Engineer: How does an antibody grip a site where bulky, positively charged arginines surround exposed loop backbone and a few nonpolar side chains? The target is a ribonuclease HI family protein from an Anaerolineales bacterium, and the binder is an Fv.

Target: MNLLTMRQNNGPAQPLTIYVDGSLRNLSDAGAAAIALAPGGYFLGWLSRKLARMTNNEAEYNAVLLGLDLAQCLGRRTVEIRSDSEVVVRQVMGLSRVNSTRLRPLHRQTCARIAQFEQVRLHHVPREQNMMADALATLAAAGQLVRMP

Starting Fv: VH: EVQLQESGPSLVKPSQTLSLTCSVTGDSVSSADWSWIRKFPGNKLEYMGYISYRGNTDYHPSLKSRISITRDTSKNQYYLQLNSVTTEDTATYYCARGRLDYWGQGTSVTVSS VL: DIVLTQSPATLSVTPGDSVSLSCRASQSVDDDLHWYQQKSHESPRLLIKYTDIRASGIPSRFSGSGSGTDFTLSINSVETEDFGMYFCQQSIDAIATFGGGTKLEIK

A model of the two together, with the target as the first chain:
């Protein structure tokens, strides 16, 4: 059987792209989601997590951390994180100061996790380009499981 | 790559206004917070203040009465103005991004008659 | 005002020695304490953020420790490129402060 000699693709490839989002449920709970896409848009996997009550920015930080968990689960040390949170992207990328006492522990934790990777890049994307992660985070906040194709 | 470059006079007379420019390349001035730091003879560093990505400012308490930090997003520059200088303002002045991860080369300013 | 006191002011060593630099805060800064290196004729370079997180591209011979008011930068096996000034900086306040610096010089 000649399938065991197939060449591994070690050529130039797009980095792993992970879309992340945090969402608040009315009155109590939050959710986070991370969705990994291969070059060409193929679905590679996802994670979601129901979160305790917190602010929107805290949920968005938890979503970035969940995206880093997903990258580790997929065995990747180079990853691009896409988030629709300007606050989190600016703070993690070093563009903005972190003055909130609630966000400082999450920012520190995110920096510590990023240091374990070979390369992590964060990019801001418009909400319209993040709808699948938003939907999954919203369902996680409600405590619902979603099957992805 | 993000690069910052300070420019301005190297010699200023006492009681005059010190004006410095930081030119930014590889990033947009409107996308980050920006700081001014100075290093005195004897290697003491002082954080002078910042301008946020929204344009809000905050300054070292000892400088509040005579400092101004402004920006011009169309030129991709931000500025330091320090009024009524004395010889004690003699220092190397640095511009820096956000969480001080990128610094300019620094510009030496002497305040002397 | 939070005062950061660095000691010693000067540390003379031979390449290969391991050293520790002290930074003490006048009040707690939690873990919001950062370390910078400045070599002659260069700009400061961020080494360590949040007490013990190495910045990107910083060699593993640099490490940080401490909490609250008492912090240490350690250099395991000093190399010739490591000589220069070292500053600590707190960020718990909106207006940061820096320590007075430690000069690391060749013996």
């Amino acid at each position: 059987m000649n399938l065991l000699t197939m060449r591994q693709n070690n050529g130039p490839a797009q980095p792993l792209t992970i879309y992340v989002d945090g969402s608040l449920r009315n009155l109590s709970d939050a959710g986070a989601a991370a969705i990994a896409l291969a070059p060409g848009g193929y679905f590679l996997g996802w994670l979601s997590r129901k979160l305790a009550r917190m602010t929107n920015n805290e949920a968005e930080y938890n979503a970035v951390l969940l995206g880093l968990d997903l990258a580790q689960c997929l065995g990747r040390r180079t990853v691009e994180i896409r988030s629709d949170s300007e606050v989190v992207v600016r703070q993690v990328m070093g563009l903005s100061r972190v003055n909130s006492t609630r966000l400082r522990p999450l920012h520190r934790q995110t920096c510590a996790r990023i240091a374990q990777f070979e390369q992590v890049r964060l990019h801001h994307v418009p909400r319209e380009q993040n709808m699948m992660a938003d939907a999954l985070a919203t369902l996680a906040a409600a405590g619902q499981l979603v099957r992805m194709p | 790559e993000v690069q910052l470059q300070e420019s301005g006079p190297s010699l200023v007379k006492p009681s005059q206004t010190l004006s410095l420019t930081c030119s930014v390349t590889g990033d947009s001035v409107s996308s980050a917070d920006w700081s001014w730091i100075r290093k005195f003879p004897g290697n003491k560093l002082e954080y002078m203040g910042y301008i946020s990505y929204r344009g809000n400012t905050d300054y070292h308490p000892s400088l509040k009465s005579r400092i101004s930090i402004t920006r011009d997003t169309s030129k991709n520059q931000y500025y330091l103005q320090l009024n009524s200088v004395t010889t004690e303002d003699t220092a190397t002045y640095y511009c820096a991004r956000g969480r001080l991860d990128y610094w300019g080369q620094g510009t030496s300013v002497t305040v002397s008659s | 005002d939070i005062v950061l006191t660095q000691s010693p002011a000067t540390l003379s060593v031979t390449p290969g020695d391991s050293v520790s630099l002290s930074c003490r805060a006048s009040q707690s800064v939690d873990d919001d304490l950062h370390w910078y290196q400045q070599k002659s004729h260069e700009s400061p370079r961020l080494l360590i953020k949040y007490t013990d997180i190495r910045a990107s591209g910083i060699p593993s011979r640099f490490s940080g420790s401490g909490s609250g008011t008492d912090f240490t930068l350690s250099i395991n096996s000093v190399e010739t490129e490591d000589f220069g000034m070292y500053f600590c900086q707190q960020s718990i306040d909106a207006i940061a402060t820096f320590g007075g610096g430690t000069k690391l010089e060749i013996k």

Analyst: It needs a mix of charge pairing, hydrogen bonds and packing. All structures and outcomes here come from comparing computed predictions, not from measurement. HC and LC mark the binder's heavy and light chains, and numbering is sequential along each chain.

Engineer: Do HC S31T, D33E and Y50R together improve recognition of the target?

Analyst: No, predicted recognition is far worse. In the starting design, our baseline, HC S31 makes a backbone hydrogen bond with target R90, HC D33 bonds to the backbone of target L95 and R97, and HC Y50 lies against target R97. The mutant has no reliable pose. Repulsion between arginines is plausible, but no replacement is isolated.

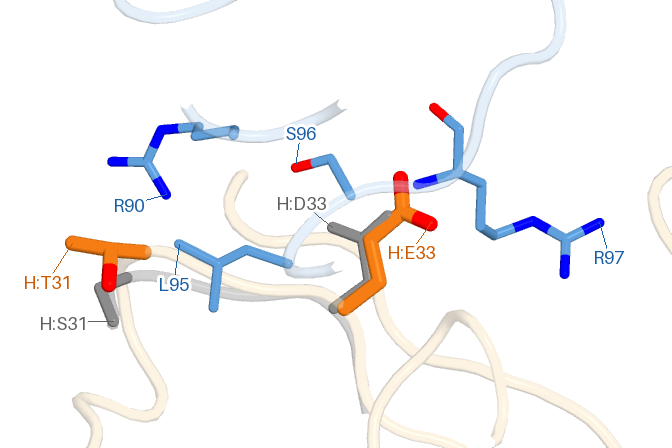
HC D33E and S31T overlaid on the baseline pose near target R90, L95, S96 and R97, with old side chains gray, new ones orange and target residues blue. In every panel, a dashed line is a polar contact in that particular model; the text follows the consensus of the predictions, so the two can differ.

Engineer: How do HC S31N and A32Q with LC I95L change engagement?

Analyst: They greatly weaken predicted engagement, leaving the pose uncertain. The small HC A32 rests against target L95, so glutamine may crowd it, though the replacements beside target R90 and R97 could also contribute.

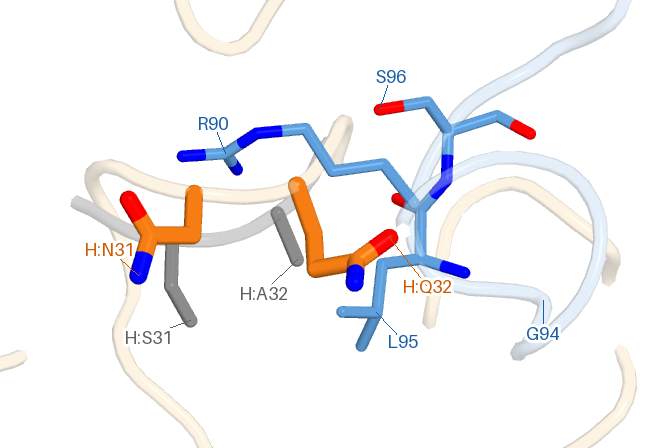
HC S31N and A32Q overlaid on the baseline pose near target R90, G94, L95 and S96.

Engineer: After LC A96L, does the binder attach better?

Analyst: Yes, it is predicted to attach better, and this becomes the baseline. Alanine has no steady contact, whereas leucine reaches target R97, whose long side chain offers packing surface. That apparently outweighs losing HC R97's bond to target M93 and HC R99's packing against target G94.

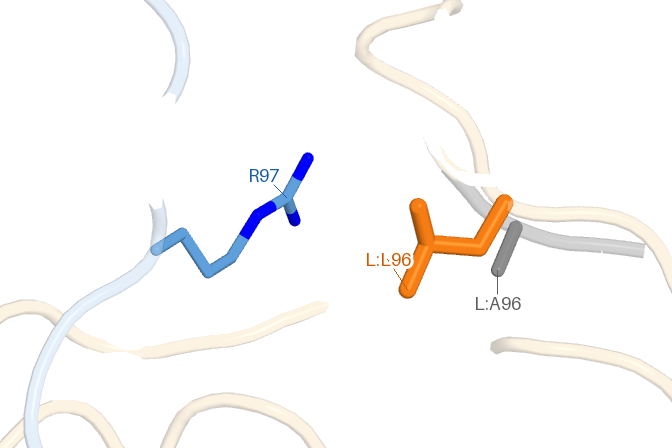
LC A96L beside target R97.

Engineer: Is the HC D101G mutant stronger or weaker than the baseline?

Analyst: Far weaker in the prediction, with no dependable pose. The aspartate only grazes target M93 and G94, so its contacts do not explain the drop.

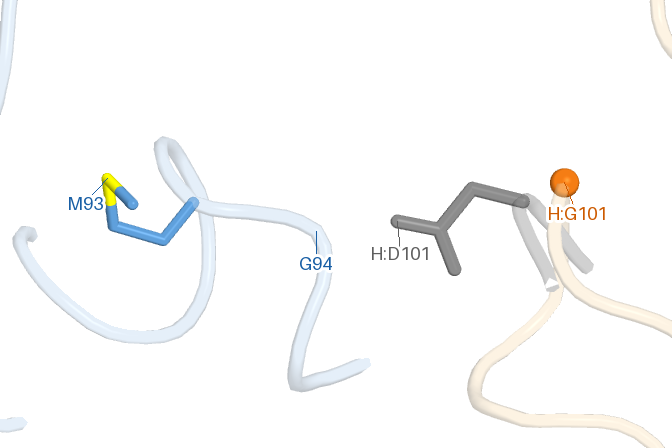
HC D101G overlaid on the baseline pose near target M93 and G94.

Engineer: Assume HC Y50W and Y53R with LC D52T. Is binding predicted to drop?

Analyst: Yes, it is predicted to drop steeply, and the mutant cannot be placed with confidence. The tyrosines lie against target R97 and R90, respectively, while LC D52 pairs with target R108. Adding positive charge and removing negative charge probably suits this site poorly, but the causes cannot be separated.

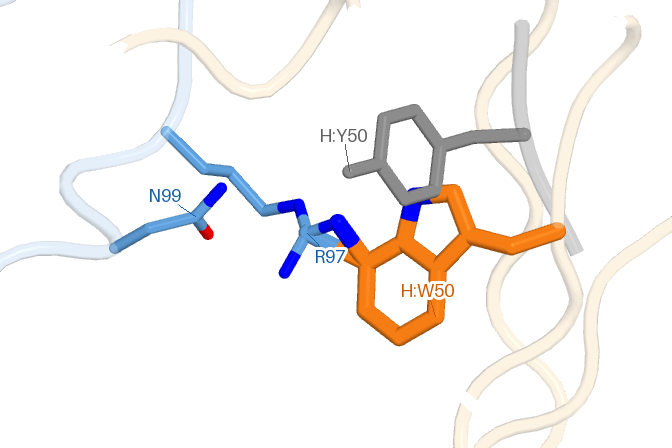
HC Y50W beside target R97 and N99.

Engineer: Do HC R99T and LC A94R improve recognition?

Analyst: Yes, predicted recognition improves, and both enter the baseline. HC R99 bonds to target G94 and touches target H107. Threonine still bonds to that glycine but nestles against target G94, S96 and R97, while HC R97 gains a bond to target G94. LC position 94 keeps its backbone bond to target R97. A closer loop fit may be responsible, though neither replacement earns credit alone.

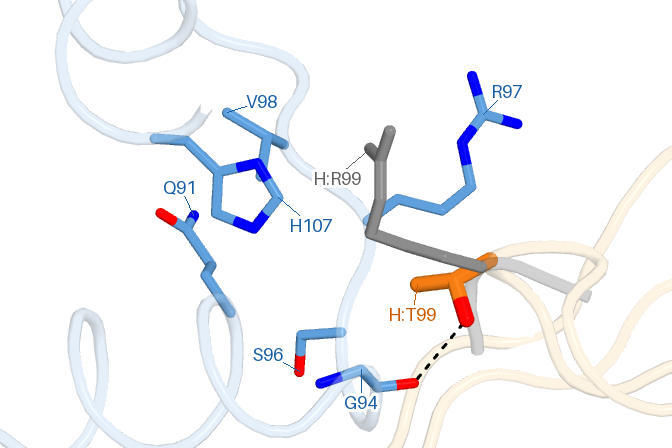
HC R99T among target Q91, G94, S96, R97, V98 and H107.

Engineer: What does LC Y50I do to engagement?

Analyst: It sharply weakens modelled engagement, and no trustworthy pose emerges. The tyrosine hydrogen-bonds to target H107 and lies against target H107 and R108. Isoleucine lacks both hydroxyl and ring, which may matter in this baseline.

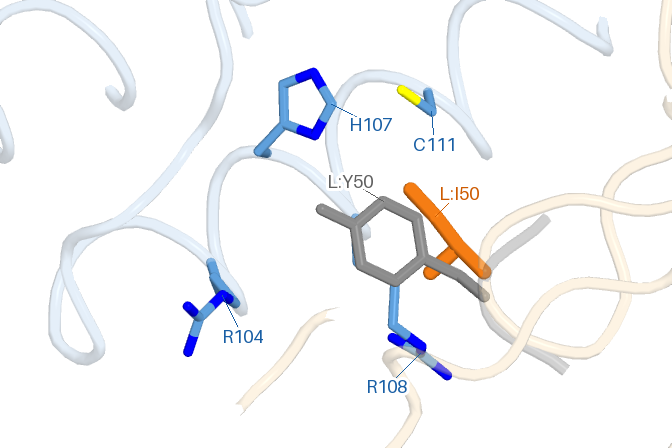
LC Y50I overlaid on the baseline pose near target R104, H107, R108 and C111.

Engineer: Does the binder attach better with HC Y50E?

Analyst: Yes, computed attachment is better, making this the baseline. Tyrosine's packing against target R97 and bond to target N99 give way to a salt bridge with that arginine, a plausible source of the gain. LC D93 also gains a backbone bond with target R97, while HC D33 loses its bond there.

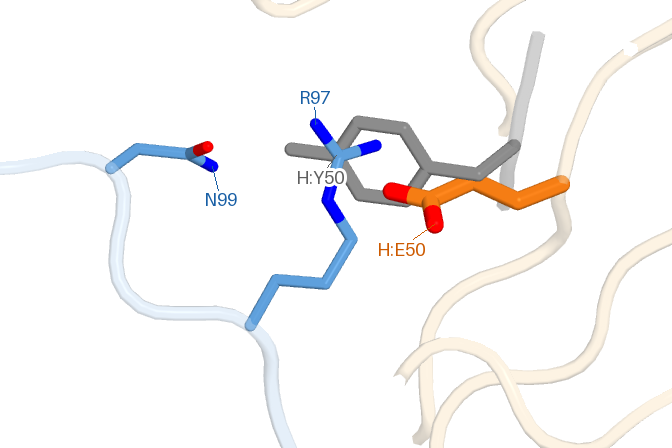
HC Y50E beside target R97 and N99.

Engineer: Does HC S28P make a stronger binder or a weaker one?

Analyst: Neither; predicted binding is about equal, so the baseline stands. Neither serine nor proline steadily touches the target.

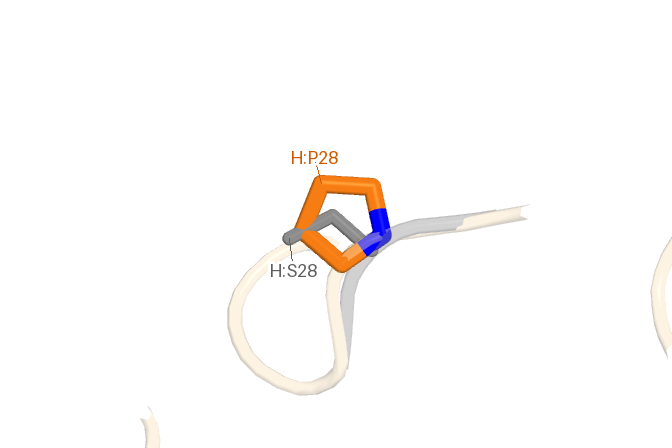
HC S28P, with no target residue close enough to draw.

Engineer: Suppose HC D101G goes into the present baseline. Does binding drop?

Analyst: No, it is predicted to stay about level, and the baseline is unchanged. The faint contact with target G94 disappears. HC D33 gains a bond to target S96, HC T99 a backbone bond to target G94, and HC R97 packing against target L95. These gains seem to offset losing HC E50's salt bridge and HC R97's bonds to target M93 and G94.

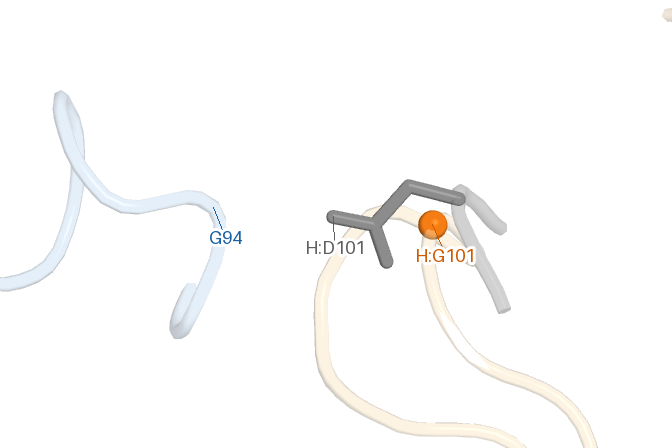
HC D101G near target G94.

Engineer: Does HC S30T with LC D31L and Y50I improve recognition?

Analyst: No, predicted recognition is essentially unaffected, so the baseline stays. HC position 30 remains out of steady contact. LC L31 still lies against target R108 but forfeits the salt bridge, and LC I50 rests on target R108 and C111 without tyrosine's hydrogen bonds. Nonpolar packing may compensate for the polar losses.

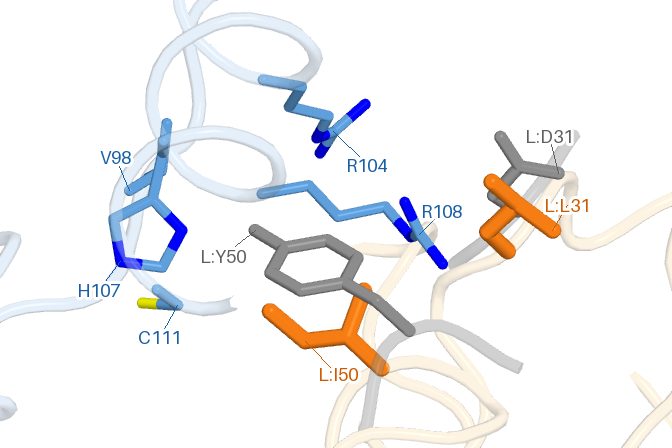
LC Y50I and D31L near target R104, H107, R108 and C111.

Engineer: How do just LC D31L and Y50I change engagement?

Analyst: They leave modelled engagement about unchanged, and the mutant is not kept. Their contacts match the previous mutant's, suggesting HC S30T matters little. The isoleucine is tolerated here, perhaps owing to LC L31, HC E50 or both.

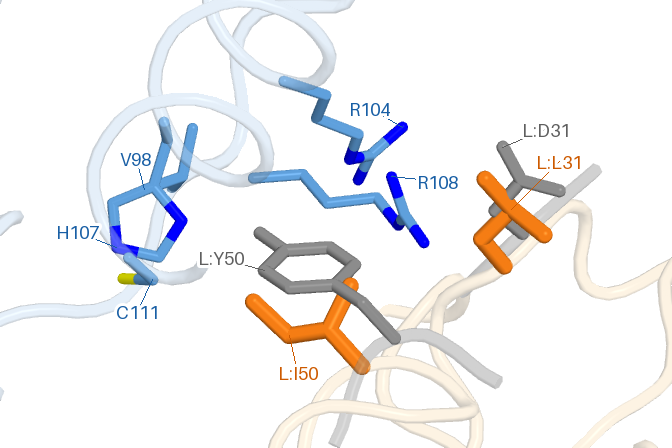
LC Y50I and D31L beside target V98, R104, H107, R108 and C111.

Engineer: With HC D101G, LC D31L and LC Y50I together, does the binder attach better?

Analyst: Yes, it is predicted to attach better, and all three join the baseline. The LC pair again trades polar bonds for packing at target R108 and C111, while the HC contacts rearrange as with glycine alone, including the loss of HC E50's salt bridge. Each part is neutral separately, so the benefit appears cooperative, though the contacts do not show why.

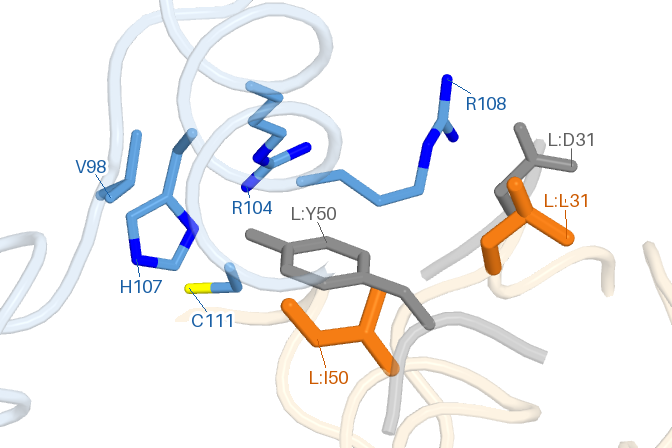
LC Y50I and D31L with target V98, R104, H107, R108 and C111.

Engineer: Is a mutant with HC S30I, HC D33E and LC I92V stronger or weaker?

Analyst: Weaker, by prediction, so the baseline holds. HC I30 only brushes target R90, and HC E33 swaps the bond to target S96 for one to target R97's backbone. LC V92 gains a backbone bond with target R104, and HC E50's salt bridge returns. The longer glutamate may fit the loop less well, but these contacts do not settle the cause.

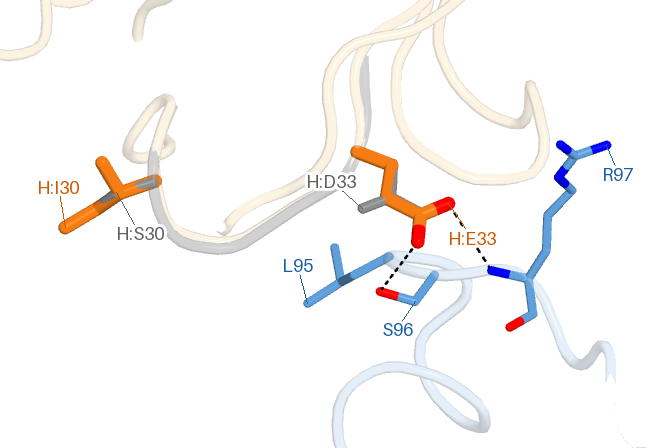
HC D33E and S30I with target L95, S96 and R97.

Engineer: Which design is best overall?

Analyst: The one carrying HC Y50E, R99T and D101G with LC D31L, Y50I, A94R and A96L. Its predicted binding is far better than the starting design's, and its interface is confidently modelled.

Final Fv: VH: EVQLQESGPSLVKPSQTLSLTCSVTGDSVSSADWSWIRKFPGNKLEYMGEISYRGNTDYHPSLKSRISITRDTSKNQYYLQLNSVTTEDTATYYCARGTLGYWGQGTSVTVSS VL: DIVLTQSPATLSVTPGDSVSLSCRASQSVDLDLHWYQQKSHESPRLLIKITDIRASGIPSRFSGSGSGTDFTLSINSVETEDFGMYFCQQSIDRILTFGGGTKLEIK

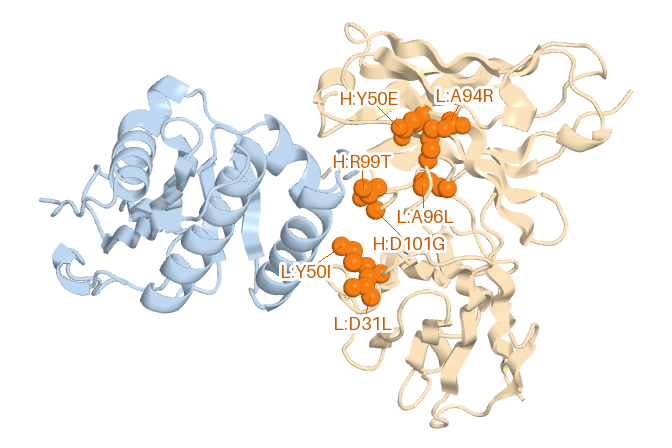
The final complex, with the target pale blue, the binder pale orange and side chains that differ from the start as orange spheres.

Engineer: What does this target want from a binder?

Analyst: The predictions favor short polar side chains, HC D33 and T99, hydrogen-bonding to the target loop from G94 to S96, with HC A32 and R97 against target L95. Target R97 takes a leucine at LC 96 and backbone bonds from LC S91, D93 and R94. Glutamate is favored nearby at HC 50, although its salt bridge does not persist.

On the helices, HC S31 and Y53 hold target R90, and acidic LC D32 pairs with target R104. Aliphatic LC L31, I50 and I53 cover target R108, C111 and A112, the first two paying off only alongside HC G101.

The predictions disfavor combinations that enlarge HC 32 or 33 or put arginine at HC 50 or 53. They favor judging replacements in context, since one that harms an early baseline can help later with suitable partners.